User: The target is a menaquinone-dependent protoporphyrinogen IX oxidase from Nonomuraea, possibly just one domain of it, and the binder is a nanobody.

Target: MRVAIIVDRTGPDRLLADWLAERACEEGYEVDLIDLAQAADLEPWLEDADVLVVVTPCALPPGKPIIQI

Starting nanobody: QVQLVESGGGLVQAGGSLRLSCAVSGRTVGDFGSGWFRQAPGKEREFVAGISWRRGRTYVADSAKGRFTISRDNAKNSVYLQMDSLKPEDTALYYCAADNTRYNIIDTDPSDYDYWGQGTQVTVSS

What is the site like?

Advisor: It spans a target strand, E30 to L33, and neighboring helices carrying A21, C25, Q38 and W45. The nanobody approaches with CDR2 and CDR3. Numbering is sequential along each chain, not an antibody scheme. All structures and changes in binding here are predictions, not measurements. Each candidate is compared with the reference, the best design so far.

User: In the binder's CDR3, Y103 lies against target A21, C25, V31 and L33, and I106 makes a backbone hydrogen bond to target Q38. What does Y103M/I106E do?

Advisor: Predicted binding is weaker, and no reliable pose emerges. Glutamate may be unwelcome on this acidic surface, but the two mutations cannot be separated.

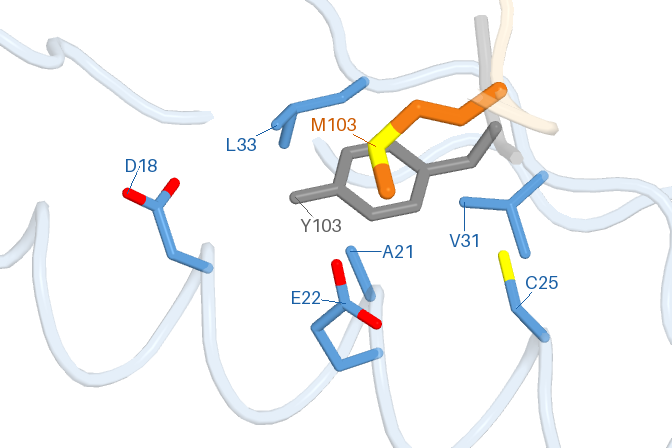
Y103M near target A21, C25, V31 and L33, with the old side chain gray, the new one orange and target residues blue. In every panel, a dashed line is a polar contact in that particular model; the discussion ignores those that don't recur across predictions.

User: What about D99Y/Y103M? Binder D99, also in CDR3, has no steady target contact.

Advisor: Predicted binding is stronger, so this becomes the reference. M103 keeps the tyrosine's contacts and adds target E22, while Y99 makes no lasting contact. Binder R102 gains a salt bridge to E22 and rests on C25, and I106 reaches target W45, though I105 and D107 lose target R9. The loop may settle differently, with neither mutation clearly responsible.

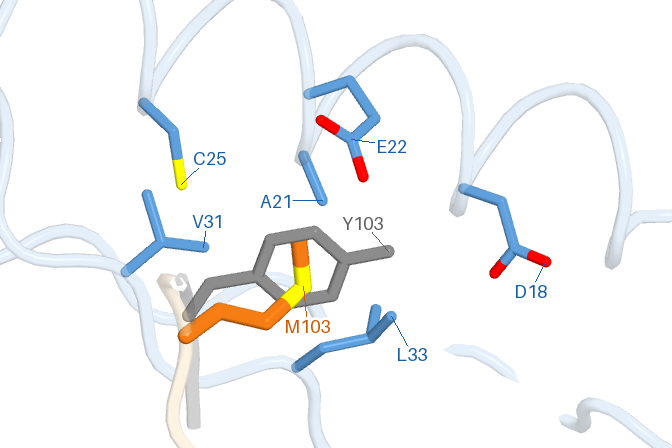
Y103M with target A21, E22, C25, V31 and L33.

User: Binder T108 in CDR3 only grazes target Q38. How does T108Y fare?

Advisor: It makes predicted binding much weaker, with no dependable pose. There may be too little room for a ring.

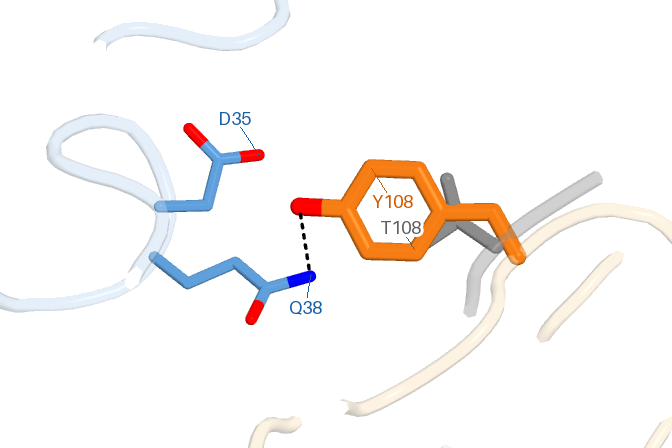
T108Y with target D35 and Q38.

User: And R102T, replacing the arginine on target E22 and C25?

Advisor: Predicted binding weakens and the placement becomes uncertain. Threonine is short and neutral, so losing this reference's salt bridge is a plausible cause.

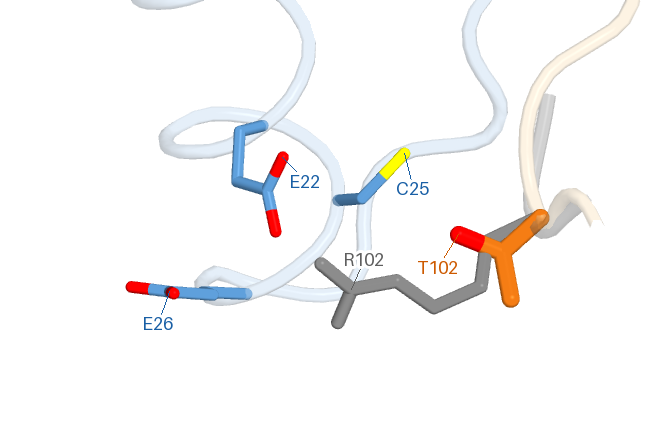
R102T with target E22, C25 and E26.

User: Binder M103 covers target A21, E22, C25, V31 and L33. What happens with M103H?

Advisor: The result is weaker predicted binding, without a trustworthy pose. Histidine is probably too polar for this largely nonpolar patch.

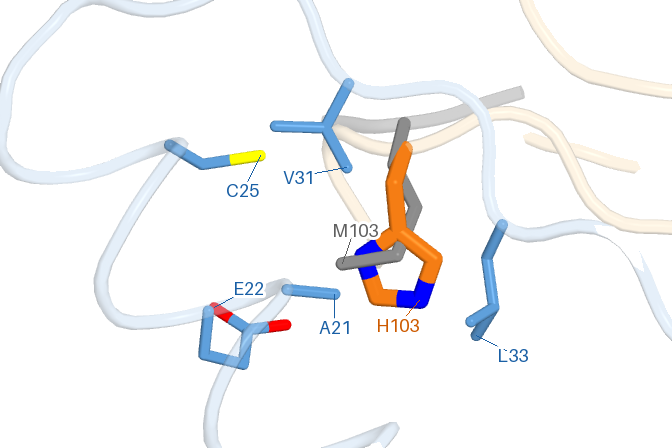
M103H with target A21, E22, C25, V31 and L33.

User: Binder N104 in CDR3 forms backbone-to-backbone hydrogen bonds with target V31 and L33, and also packs against and hydrogen-bonds to D32. What does N104W give?

Advisor: Far weaker predicted binding, and no settled pose. Backbone pairing needs a close approach, which tryptophan's bulk may prevent.

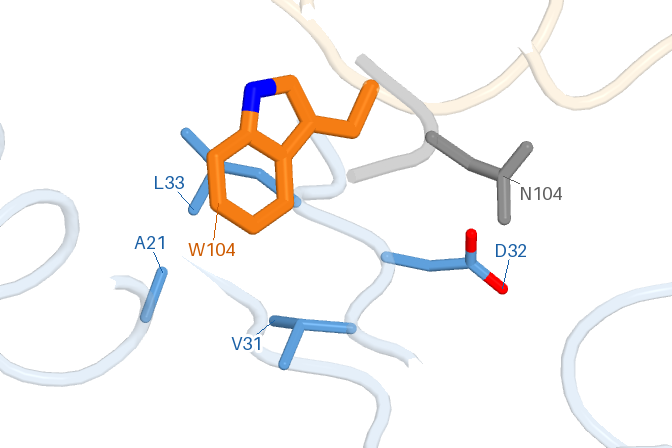
N104W with target V31, D32 and L33.

User: S34A/N104R changes the same asparagine, plus a binder CDR1 serine with no steady target contact. How does it compare?

Advisor: Predicted binding is much weaker, and the pose is unresolved. Arginine could in principle pair with D32, but may also be too large here. S34A could contribute.

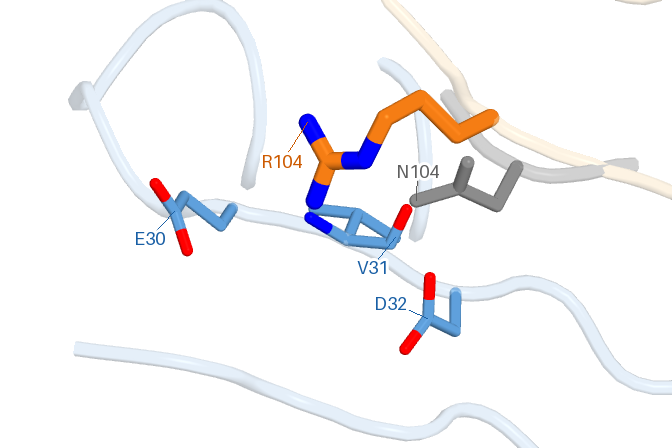
N104R with target E30, V31 and D32.

User: M103Y/D107Y restores tyrosine on the nonpolar patch and replaces a CDR3 aspartate that now lacks a steady contact. What follows?

Advisor: Predicted binding strengthens, and this is the new reference, retaining D99Y. Y103 covers target A21, C25, V31 and L33, and Y107 brushes R9. Binder I105 regains R9, while I106 leaves W45. Shedding an unpaired negative charge may help, but the gain belongs to the pair.

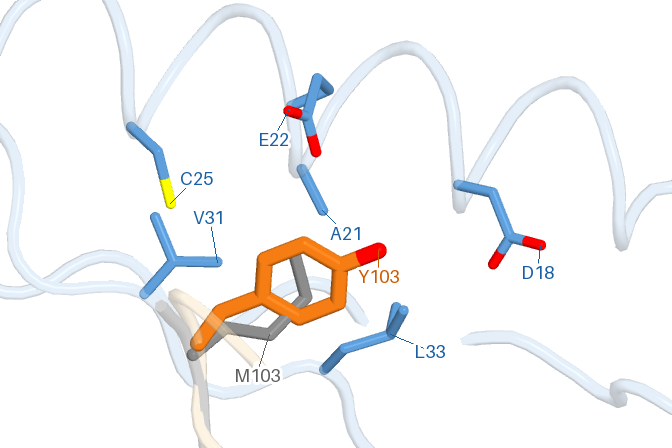
M103Y with target A21, C25, V31 and L33.

User: Binder R57 in CDR2 forms a salt bridge with target D32, packs against W45 and hydrogen-bonds to its backbone. What about R57K/Y103N, which also changes the tyrosine on the patch?

Advisor: Predicted binding is far weaker, with no credible pose. Lysine keeps the charge, whereas small, polar asparagine probably covers the patch poorly. Either could be at fault.

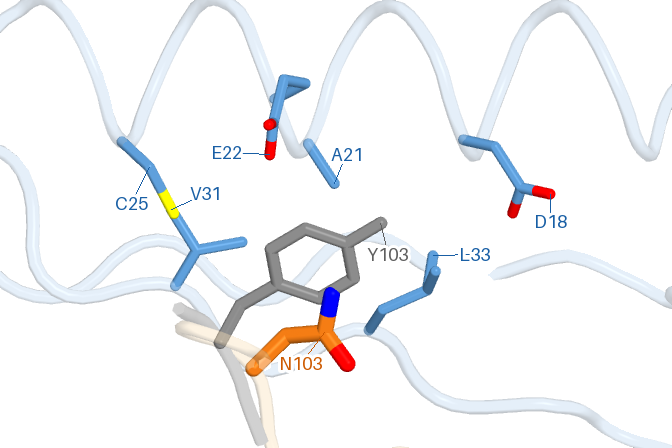
Y103N with target A21, C25, V31 and L33.

User: R57L/Y59D replaces that arginine and a CDR2 tyrosine resting on target Q38. What is the effect?

Advisor: Here predicted binding is weaker. L57 keeps only the W45 packing, and D59 just skims Q38 and A39. Binder I106 gains W45 but loses its hydrogen bond to Q38, which T108 now contacts. Trading a ring for a negative charge near an acidic helix may hurt, though L57 could share the blame.

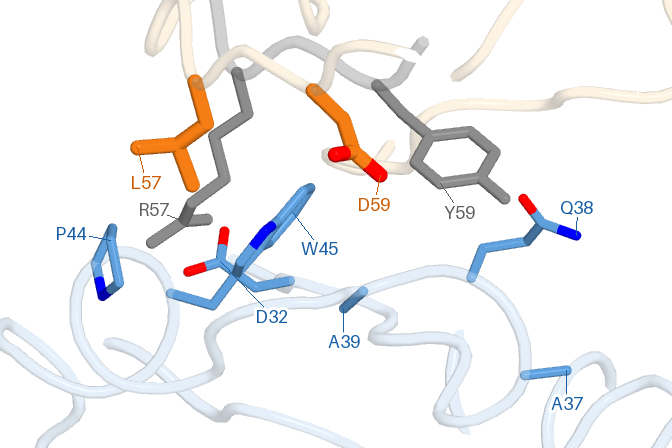
R57L/Y59D with target D32, Q38, A39 and W45.

User: And Y103F/I106V, at the patch tyrosine and the isoleucine bonded to target Q38?

Advisor: Predicted binding becomes much weaker. Yet F103 keeps the patch and adds E22, and V106 keeps the backbone bond. The contacts do not explain this loss.

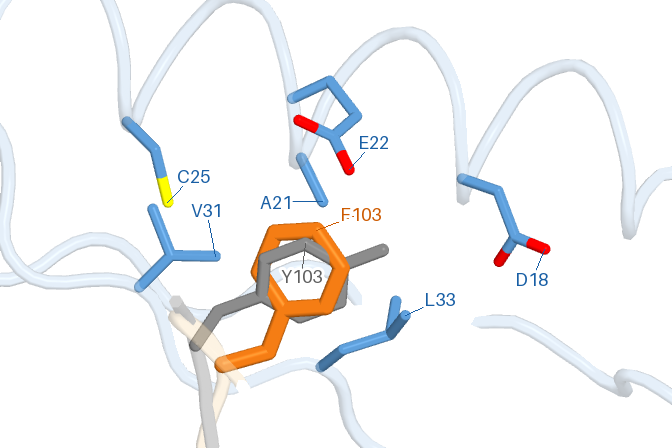
Y103F with target A21, E22, C25, V31 and L33.

User: What does R57G do, removing the side chain that holds target D32 and W45?

Advisor: It gives stronger predicted binding and is carried forward as the reference. G57 hardly meets target L42 and W45, but binder S52 and N104 now pack against W45, and I106 against L42. Removing a long side chain seems to let its neighbors close in, outweighing the lost salt bridge.

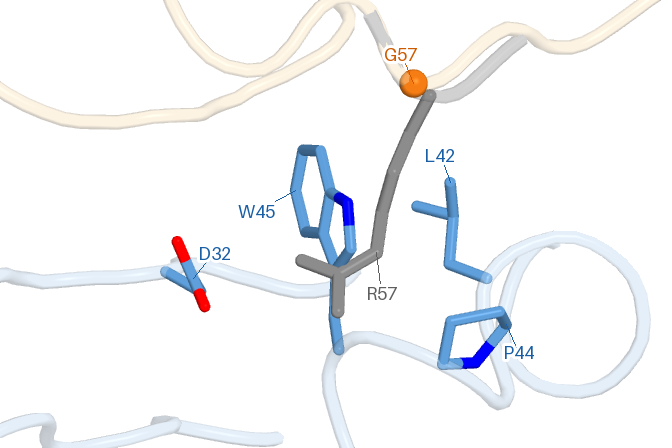
R57G with target D32, L42 and W45.

User: Binder Y59 now lies on target Q38 and D41, while R102 only brushes E22 and C25. How about Y59F/R102S?

Advisor: Predicted binding is about the same, so the reference stays. F59 keeps both contacts, and S102 grazes C25. The hydroxyl at 59 looks dispensable. Unlike when R102T was tried, the arginine has no salt bridge to lose, which may explain the tolerance.

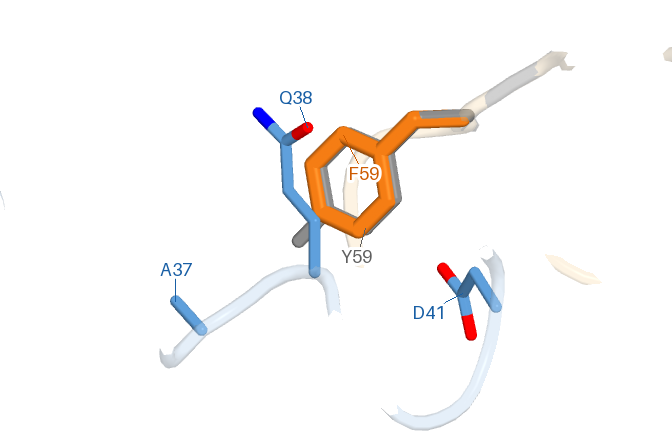
Y59F with target Q38 and D41.

User: G57A/D112E changes the glycine skimming target L42 and W45, and a CDR3 aspartate paired with target R14. What happens?

Advisor: Predicted binding is essentially unchanged, and neither mutation is kept. A57 packs against W45 and E112 preserves the salt bridge, while binder I106 loses L42. These modest changes may be tolerated or may offset each other.

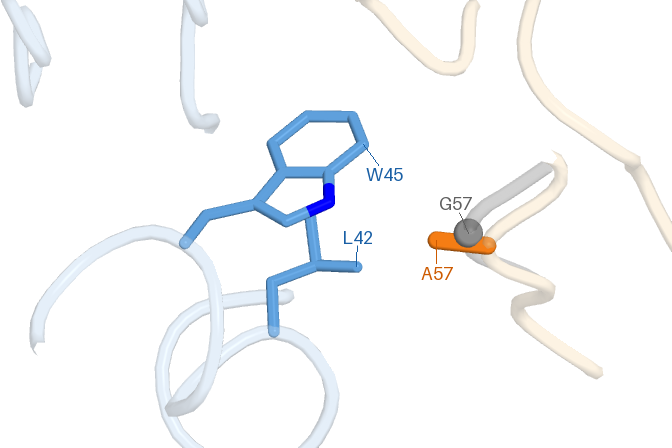
G57A with target L42 and W45.

User: Binder I106 bonds to target Q38 through its backbone and packs against L42. What about I106V alone?

Advisor: Predicted binding is far weaker, and no pose is well supported. Isoleucine's extra carbon may matter for packing or loop shape, which suggests that valine also hurt in Y103F/I106V.

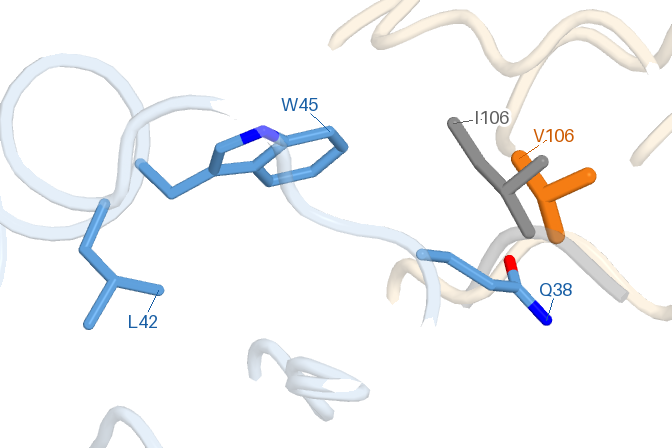
I106V with target Q38, L42 and W45.

User: Binder R55 in CDR2 forms salt bridges with target D32 and D48, and packs against D32, W45 and the like-charged R2. Y103 covers the patch and E22. What does R55A/Y103A do?

Advisor: It leaves predicted binding much weaker, with no convincing pose. Alanine offers neither the charge nor the broad surface, so two likely anchors vanish together, their shares unknown.

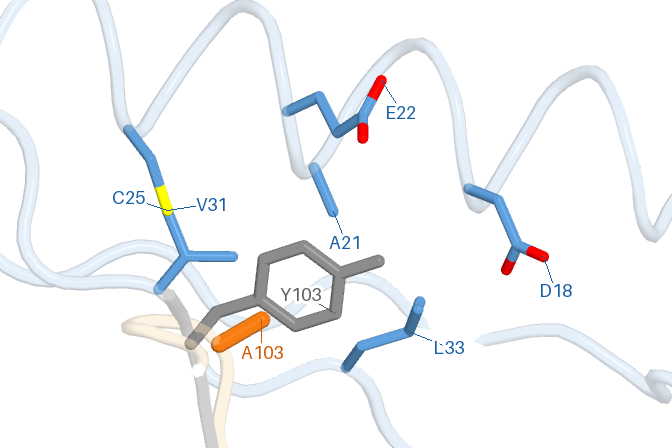
Y103A with target A21, E22, C25, V31 and L33.

User: And Y59F/Y103L, at the tyrosines on target Q38 and D41 and on the patch?

Advisor: Predicted binding comes out weaker. F59 keeps its contacts, but L103 holds only A21, C25 and V31, losing E22 and L33. Since Y59F appeared tolerated earlier, leucine's shorter reach is the likelier cause.

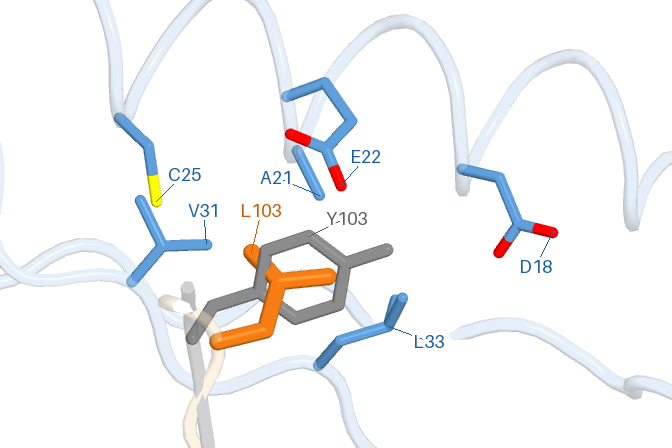
Y103L with target A21, E22, C25, V31 and L33.

User: Which design is best overall?

Advisor: The one carrying R57G/D99Y/D107Y, with Y103 restored. Its predicted binding is much stronger than the starting nanobody's, and its modelled interface is moderately confident.

Final nanobody: QVQLVESGGGLVQAGGSLRLSCAVSGRTVGDFGSGWFRQAPGKEREFVAGISWRRGGTYVADSAKGRFTISRDNAKNSVYLQMDSLKPEDTALYYCAAYNTRYNIIYTDPSDYDYWGQGTQVTVSS

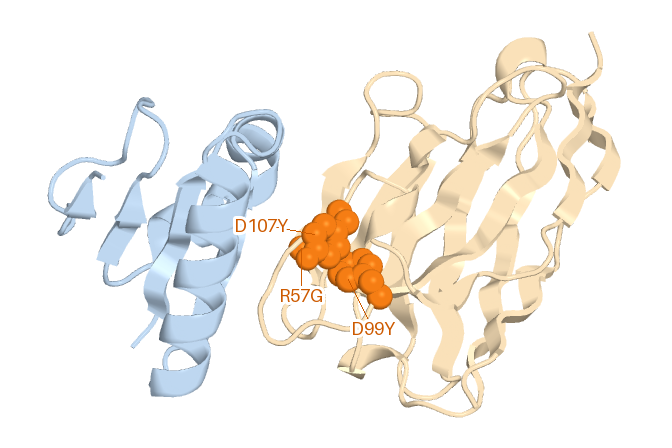
The whole final complex, with the target pale blue, the binder pale orange and side chains that differ from the start as orange spheres.

User: What does this target want from a binder?

Advisor: In CDR3, the predictions favor tyrosine or methionine at 103, spanning target A21, C25, V31 and L33. They favor compact asparagine at 104, pairing with the strand and bonding to D32, and isoleucine at 106, beside Q38 and L42. Binder I105 adds packing against R9 and L33. The tyrosines at 99 and 107 have little direct contact and were never tested alone.

In CDR2, they favor glycine or perhaps alanine at 57, leaving room around target W45, and an aromatic ring at 59. Charge pairs complete the modelled interface: binder R55 with target D32 and D48, framework K65 with D41, and an acid at 112 with R14.

They disfavor bulk at 104 and 108, polar or shorter side chains at 103, and valine at 106. New acids at 59 and 106 also look unfavorable, though each was tried only alongside another mutation.